A glutamate in a loop near the end of a DUF2188 domain-containing protein from Frankia is the most distinctive residue of this site. The starting antibody fragment surrounds it with hydrogen bonds.

Target: MANHKVYRVVPKGGWWQIRHEESFISTHRAKDEGVSIAQKLAIKNQPSQLLLQRADGTTETEWTYDEDQLAPKV

Starting heavy and light variable domains: VH: QVQLVESGGGVVQPGGSLRLSCAASGFTFDDHAMHWVRQVPGKGLEWVAIIGTVRGKKYYADSVQGRFTISRDNSKKTLFLRMNSLRAEDTAVYYCAKHDFNLRVMDYWGQGTLVTVSS VL: DIQMTQSPSTLSASVGDRVTITCRASQGNSSYRAWYQQKPGKAPKLLIYKASNLDSGVPSRFSGSGSGTEFTLTITSLQPEDFATYYCQQRYSGITFGQGTKVEIK

The predicted pose of the binder on its target:
Amino acid sequence: MANHKVYRVVPKGGWWQIRHEESFISTHRAKDEGVSIAQKLAIKNQPSQLLLQRADGTTETEWTYDEDQLAPKV
Amino acid sequence: QVQLVESGGGVVQPGGSLRLSCAASGFTFDDHAMHWVRQVPGKGLEWVAIIGTVRGKKYYADSVQGRFTISRDNSKKTLFLRMNSLRAEDTAVYYCAKHDFNLRVMDYWGQGTLVTVSS
Amino acid sequence: DIQMTQSPSTLSASVGDRVTITCRASQGNSSYRAWYQQKPGKAPKLLIYKASNLDSGVPSRFSGSGSGTEFTLTITSLQPEDFATYYCQQRYSGITFGQGTKVEIK
Repeated sequence: MANHKVYRVVPKGGWWQIRHEESFISTHRAKDEGVSIAQKLAIKNQPSQLLLQRADGTTETEWTYDEDQLAPKV
Repeated sequence: QVQLVESGGGVVQPGGSLRLSCAASGFTFDDHAMHWVRQVPGKGLEWVAIIGTVRGKKYYADSVQGRFTISRDNSKKTLFLRMNSLRAEDTAVYYCAKHDFNLRVMDYWGQGTLVTVSS
Repeated sequence: DIQMTQSPSTLSASVGDRVTITCRASQGNSSYRAWYQQKPGKAPKLLIYKASNLDSGVPSRFSGSGSGTEFTLTITSLQPEDFATYYCQQRYSGITFGQGTKVEIK
């Protein structure tokens, strides 16, 4: 299986950053806006994973977008 | 609030065709995989098909493979199921359901539309 | 092939009883376990996700537990409105339902 592309939404300085692996993509004032935009990116770039992270680096929520894994077998 | 409304059910003869529709509202339709699930009255749930999002991957239950086609029109926020070569065993209530990628469940269901295949 | 088997198929109980429904998968180990409730004439409704989390508005008398290939739904004080059919689901990358358990009130 191919490795999943990893997107993150990370709180920083009262803002919410979207990152792809180590790279900064954008920053947003609202958490929900940051998550929505990051979801669209992850969905378009499947197979992918989106991590909503807390300030301490732990993961609050995880999404996995891989249409090859929608199959009913396995 | 999420709403899913199925339509297009009816009575059809064996060998006939029918197209079901599912109108979606209250969520970003384009971002979610969508299911069809059927239920013979008085019996259990049987998953029928799923369609993905941007890649549009489609998967079918063995019982309908080659006869049914799932599709979607994201501009109209509508899910479709085209059913060909219908058989008596296809008689069921057909539900559409929203896939939740995070929870990996069918979190919202429509009310269903009845398809009766009768000679 | 992955099989999902629920026990029992039909259960008769009185209001106030504690009931337990068991679901077994033929294989697989997944934290993505769900339970759905279906009342007569209605669509299924998500009850429990990720094994033990209640969906919004689900009464606390419902609980889910289990690991590996076996997981359970428990209703600690059965109410008249709990008269329904319950379906389990275990998902790792696919979707499989149990055959259902009909809960009948005596």

Every structure and outcome here is computed, and none rests on a binding measurement. Numbering is sequential along each chain. Antibody residues are marked heavy or light, and unmarked residues belong to the target.

That glutamate is E67, held by heavy CDR-H2. Its loop runs on through L70 to V74, and the site also takes in a strand (W63 to Y65) and a helical face (Q39, K40, I43, K44). Each mutant is built on the running best and compared with it.

Which bin does heavy F101R belong in: stronger binder, weaker binder, or no change? The phenylalanine, in CDR-H3, rests against Y65 and L70. The prediction is a much weaker binder, with no reliable placement on the target. A charged side chain probably sits badly on this greasy patch.

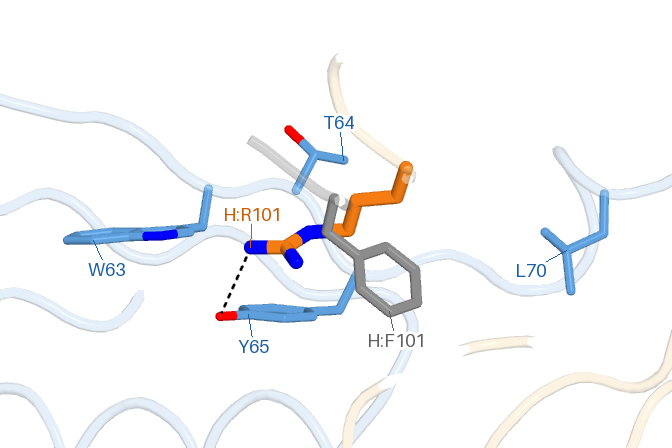
Heavy F101R near Y65 and L70, with the old side chain gray, the new one orange and target residues blue. Here and below, any dashes link polar atoms that lie close in one sampled model; the text counts only contacts that most of the models share.

How's binding affected by heavy V54K + F101L + R104Q? Heavy V54 touches I43 and bonds to E67 through its backbone, heavy F101 lies on Y65 and L70, and heavy R104 has no lasting contact. Very negatively, in the prediction, and no trustworthy complex emerges. A lysine near K40 and K44 might be repelled, but the replacements can't be separated here.

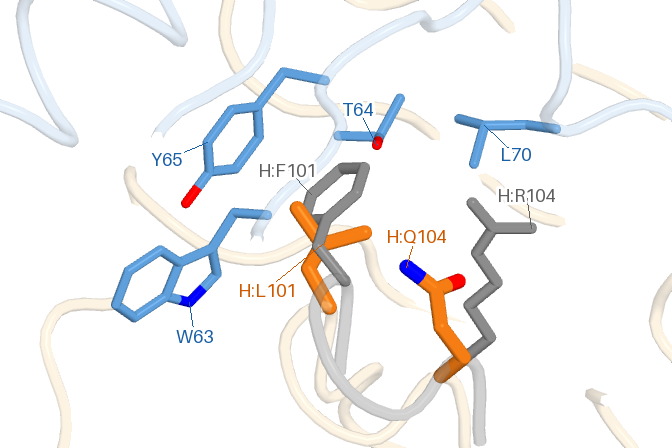
Heavy F101L + R104Q, laid onto the earlier pose, near W63, T64, Y65 and L70.

Is heavy F101L + light Y32E an upgrade over the running best? Heavy F101 still meets Y65 and L70, while light Y32 makes no regular contact. Yes, it's a large predicted upgrade, and both replacements carry forward. The leucine nestles against I43 and Y65, and light E32 stays off the target. New hydrogen bonds join heavy N102 to Q39, heavy R104 to the T64 backbone and light S93 to the V74 backbone, though heavy R55 loses its salt bridge to D66. A smaller hydrophobe may let CDR-H3 settle better, which would shift suspicion for the previous mutant onto its other replacements.

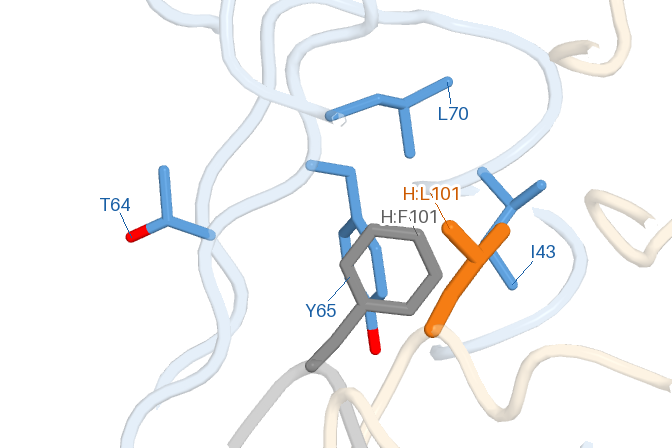
Heavy F101L beside I43, Y65 and L70.

Stronger, weaker or unchanged: where does heavy T53I + Y59F + light S93N fall? Heavy T53 hydrogen-bonds to Q46 and E67. Heavy Y59 bonds to the backbone of E67 and D68 and leans on L70 and A71, and light S93 holds V74. Weaker, by prediction. The isoleucine finds I43, the phenylalanine keeps its packing and the asparagine still bonds to V74. But both heavy-chain hydroxyls are gone along with their hydrogen bonds, a plausible cost against so polar a loop.

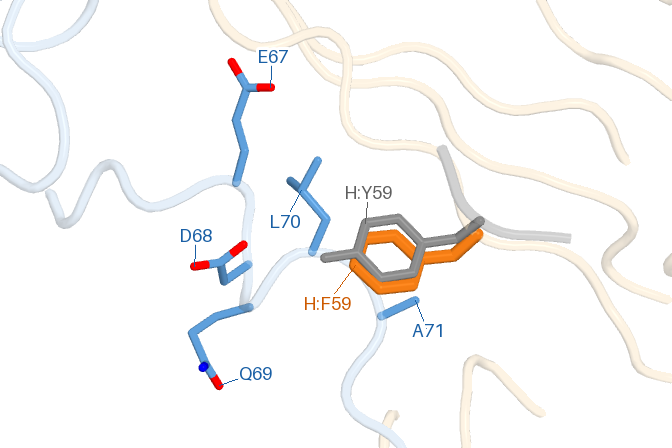
Heavy Y59F along E67, D68, L70 and A71.

What does heavy I51R + light Y92R + I95Y do to binding? Heavy I51 grazes L70, light Y92 lies against V74, and light I95 against A71. The modelled effect is negative. Neither arginine finds a partner, although light Y95 reaches L70 and P72 and bonds to the L70 backbone. Heavy T53 loses Q46 and heavy L101 loses I43, so the added bulk may nudge the whole interface out of register.

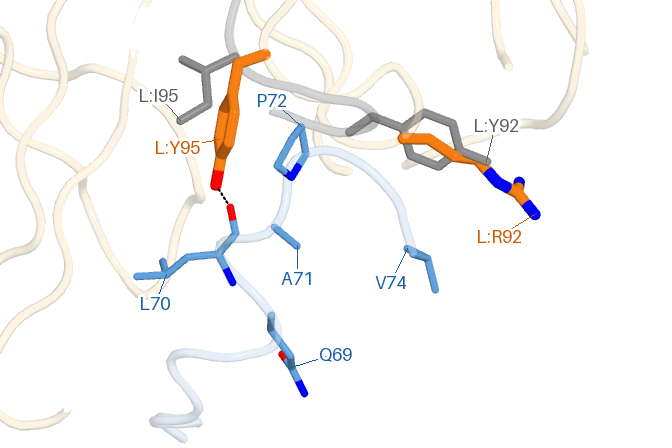
Light I95Y + Y92R near L70, A71, P72 and V74.

Does heavy G52W + V54Y + light Y92I improve on the running best? Heavy G52 skims E67 and L70, heavy V54 now touches K44 while bonding to E67, and light Y92 rests on V74. No, it's a steep predicted downgrade, without a dependable pose. The loop around E67 may have no room for large rings, especially in place of glycine.

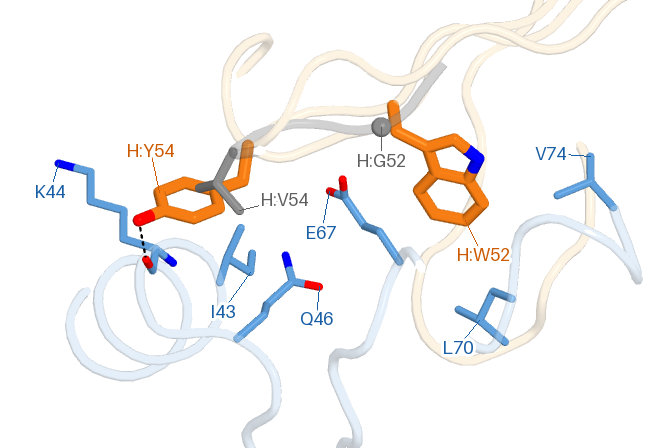
Heavy V54Y + G52W near K44, Q46, E67 and L70.

Would you file heavy V54G + R55T under stronger, weaker or no change? Both residues give backbone hydrogen bonds to E67. The valine also touches K44, and the arginine lies along E67 and pairs with D68. Much weaker is the computed answer, and the complex can't be placed with confidence. Although the backbone groups remain, losing packing and a salt bridge while adding flexibility could undo the cradle around E67.

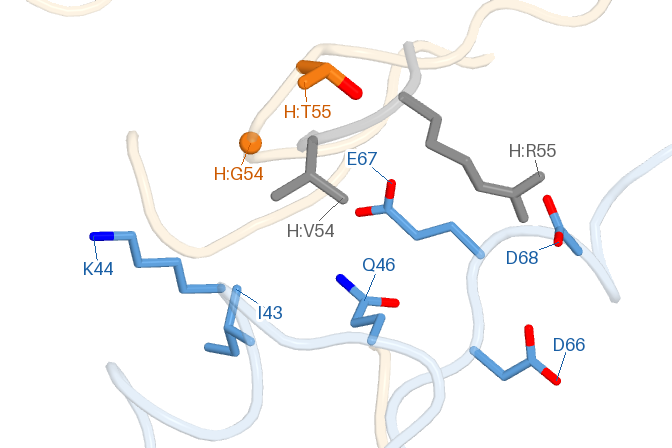
Heavy V54G + R55T near K44, E67 and D68.

How does binding respond to heavy G56K? The glycine contributes a backbone hydrogen bond to E67. Positively, the prediction says, and this becomes the running best. The lysine keeps the same bond and adds no contact, so contacts don't explain the gain. Extra positive charge near the acidic D66, E67 and D68 is one possibility.

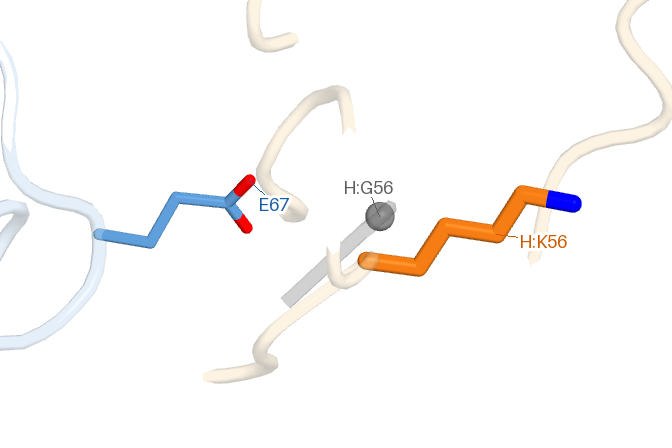
Heavy G56K beside E67.

Is heavy H99I + light S93M a step up? The histidine only brushes L70, while the serine sits against V74 and bonds to its backbone. No, it's predicted to be a long step down. The isoleucine has no regular contact, and the methionine leaves V74 and just reaches P72. Heavy L101 and N102 both lose their hold on Y65, and heavy N102 its packing on Q39, hinting that the histidine helps shape CDR-H3.

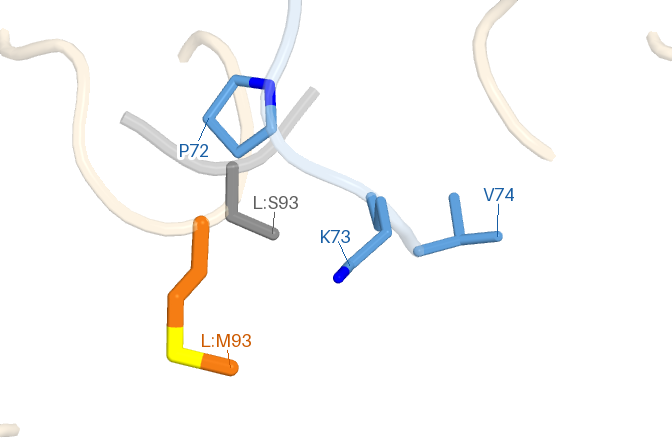
Light S93M near P72, K73 and V74.

Which bin suits heavy N102R: stronger, weaker or no change? The asparagine hydrogen-bonds to Q39 and Y65 and fits against both, as well as W63. Weaker, as modelled. The arginine lies on T61 and W63 without those bonds, and heavy R104 lets go of T64. It seems too long for a spot where a short amide links helix and strand.

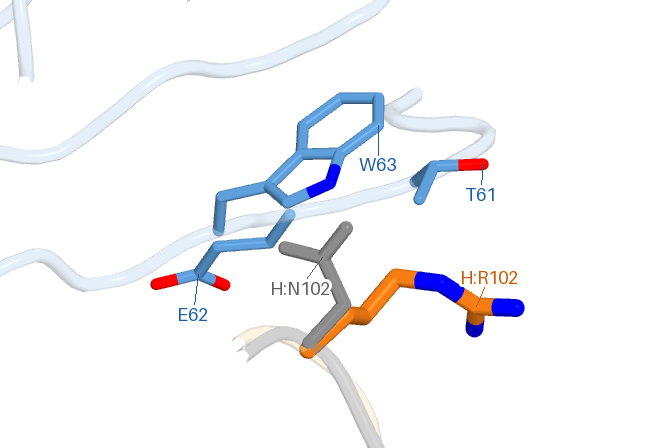
Heavy N102R near T61, E62 and W63, with the old binder laid onto the new pose.

How's binding affected by heavy Y59E + light Y92L? Heavy Y59 spans E67, D68, L70 and A71, whereas light Y92 now only skirts P72 and V74. Negatively, according to the prediction. The leucine's contact is just as faint, but the glutamate keeps only A71. Lost hydrogen bonds and a negative charge beside an acidic loop make heavy E59 the likelier cause.

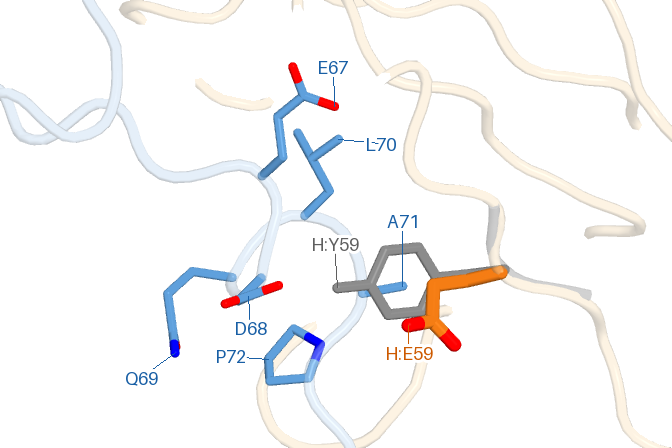
Heavy Y59E near E67, D68, L70 and A71.

Does heavy N102D + light Y92F beat the running best? The asparagine ties Q39 to Y65 and touches W63, and the tyrosine hovers by P72 and V74. No, it's a large computed downgrade. The phenylalanine settles on V74, but the aspartate retains only W63, and the bonds from heavy R104 to T64 and light S93 to V74 disappear. Aspartate has nearly the shape of asparagine but is charged and cannot donate a side-chain hydrogen bond, so the amide itself probably matters.

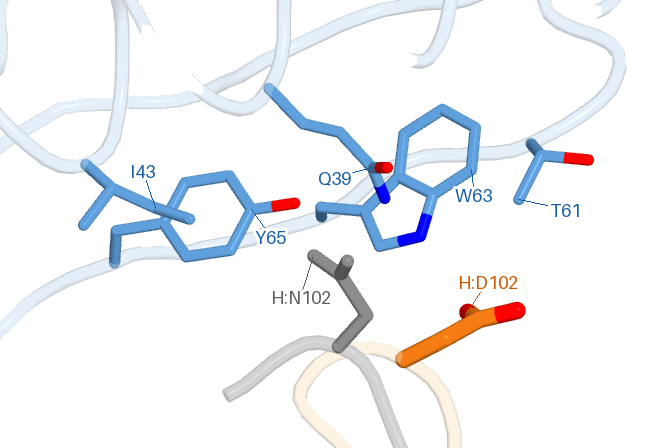
Heavy N102D among Q39, W63 and Y65.

Stronger, weaker or no change for heavy H32N + L103I + light R33L? None of these residues keeps up a contact with the target. Stronger, by prediction, and all are carried forward. The new side chains stay off the target too, while heavy A33 slips from L70 and heavy N102 stops packing against Y65. The contacts offer no explanation, though the antibody's loops may be better supported from within.

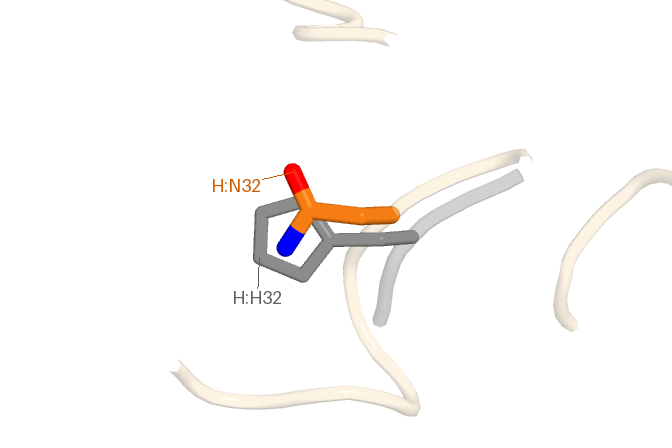
Heavy H32N, with no target residue close enough to draw.

What happens to binding with heavy R104Q + light Y92G + S93K? Heavy R104 bonds to the T64 backbone, and both light residues lie against V74, the serine also bonding to its backbone. Not much, in the prediction, so the running best stays. Glutamine preserves the T64 bond, the glycine barely reaches P72, and the lysine moves to K73. The hold on V74 looks dispensable, which points toward heavy H99I in the earlier pairing with light S93M.

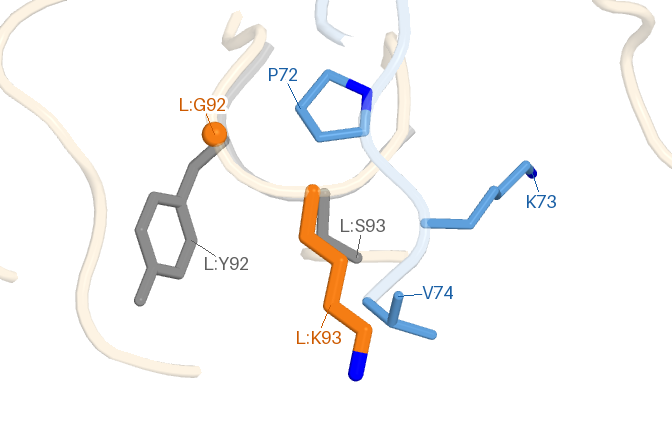
Light S93K + Y92G near P72, K73 and V74.

Is heavy I50G + light R91E + Y92F an upgrade? Heavy I50 presses on L70, light R91 bonds to the backbone of Q69 and L70, and light Y92 touches V74. No, it's a predicted downgrade. The glycine and phenylalanine lose touch with the target, and the glutamate merely brushes L70. Heavy A33 and H35 close in on L70, apparently without making up the loss. Glutamate cannot donate hydrogen bonds to backbone carbonyls as arginine can, which may be part of the cost.

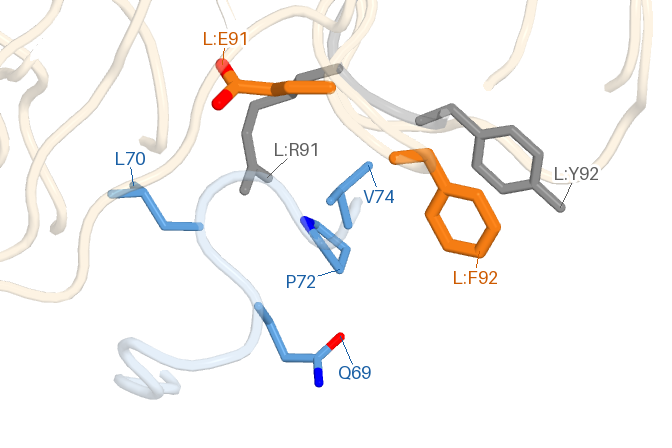
Light R91E + Y92F near Q69, L70, P72 and V74.

Into which bin goes light I95W: stronger, weaker or unchanged? The isoleucine sits against A71. The computed verdict is weaker. Tryptophan lies on L70 and bonds to its backbone, but light R91 loses its own bond there, heavy Y59 loses its bond to D68, and light D1 loses a salt bridge with K73. As with tyrosine here, a big ring seems to win contacts at its neighbors' expense.

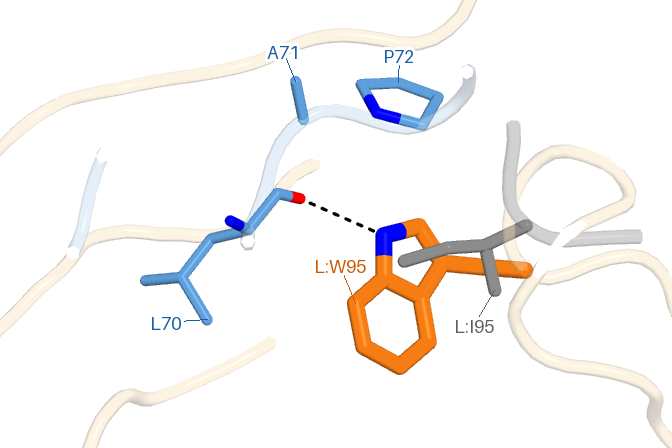
Light I95W beside L70, A71 and P72.

How's binding affected by heavy R104Q + light E32Y? The arginine bonds to the T64 backbone, and the glutamate has no regular partner. It isn't, really, as far as the prediction goes. The glutamine only grazes T64, and the restored tyrosine stays clear of the target. This suggests that heavy F101L drove the gain it shared with light Y32E, and that heavy V54K caused the early collapse.

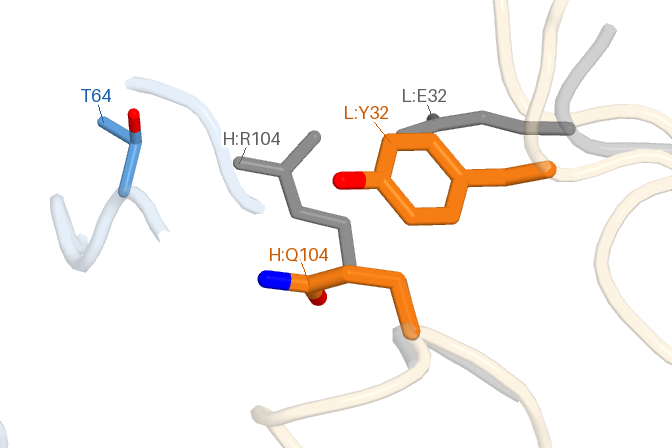
Heavy R104Q + light E32Y, with T64 drawn.

Is heavy Y59R + light Y92F better than the running best? Heavy Y59 bonds to the E67 and D68 backbone and covers L70 and A71, and light Y92 meets V74. No, it's a sideways move in the prediction, and isn't kept. The phenylalanine stays on V74. The arginine retains only A71, while heavy D62 gains a salt bridge to K73. Glutamate lost the same contacts and its mutant fared worse, so positive charge near the acidic loop may compensate.

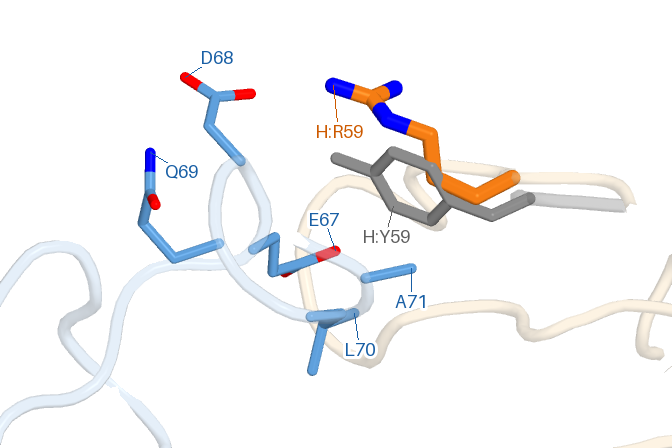
Heavy Y59R near E67, D68, L70 and A71.

The best design overall carries heavy H32N + G56K + F101L + L103I and light Y32E + R33L. It is predicted to bind far better than the start, with a confidently modelled interface.

Final sequences: VH: QVQLVESGGGVVQPGGSLRLSCAASGFTFDDNAMHWVRQVPGKGLEWVAIIGTVRKKKYYADSVQGRFTISRDNSKKTLFLRMNSLRAEDTAVYYCAKHDLNIRVMDYWGQGTLVTVSS VL: DIQMTQSPSTLSASVGDRVTITCRASQGNSSELAWYQQKPGKAPKLLIYKASNLDSGVPSRFSGSGSGTEFTLTITSLQPEDFATYYCQQRYSGITFGQGTKVEIK

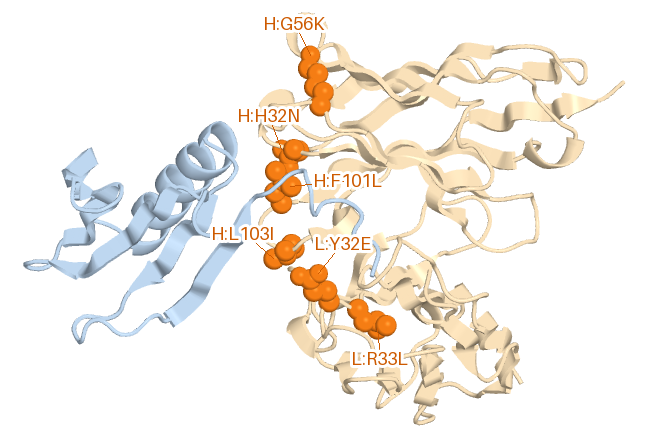
The final complex, with the target pale blue, the binder pale orange and side chains that differ from the start as orange spheres.

So what does this target want? The predictions favor a snug CDR-H2 cradle for E67: a hydroxyl at heavy 53, a compact hydrophobe at heavy 54, and positive side chains at heavy 55 to 57 near the acidic loop. Heavy 59 does well with tyrosine and appears to tolerate arginine. In CDR-H3, they favor leucine at heavy 101 against I43 and Y65, asparagine at heavy 102 for Q39 and Y65, and keeping heavy H99. Around L70 and A71, they favor keeping heavy I50, light R91 and light I95, although some of these preferences rest only on combined replacements.

Heavy 104 and light 92 and 93 look more forgiving. The predictions argue against charge at heavy 101 or 102, acids facing the target's loop, lysine at heavy 54, and bulky rings at heavy 52, heavy 54 or light 95, where extra size seems to disturb the surrounding fit.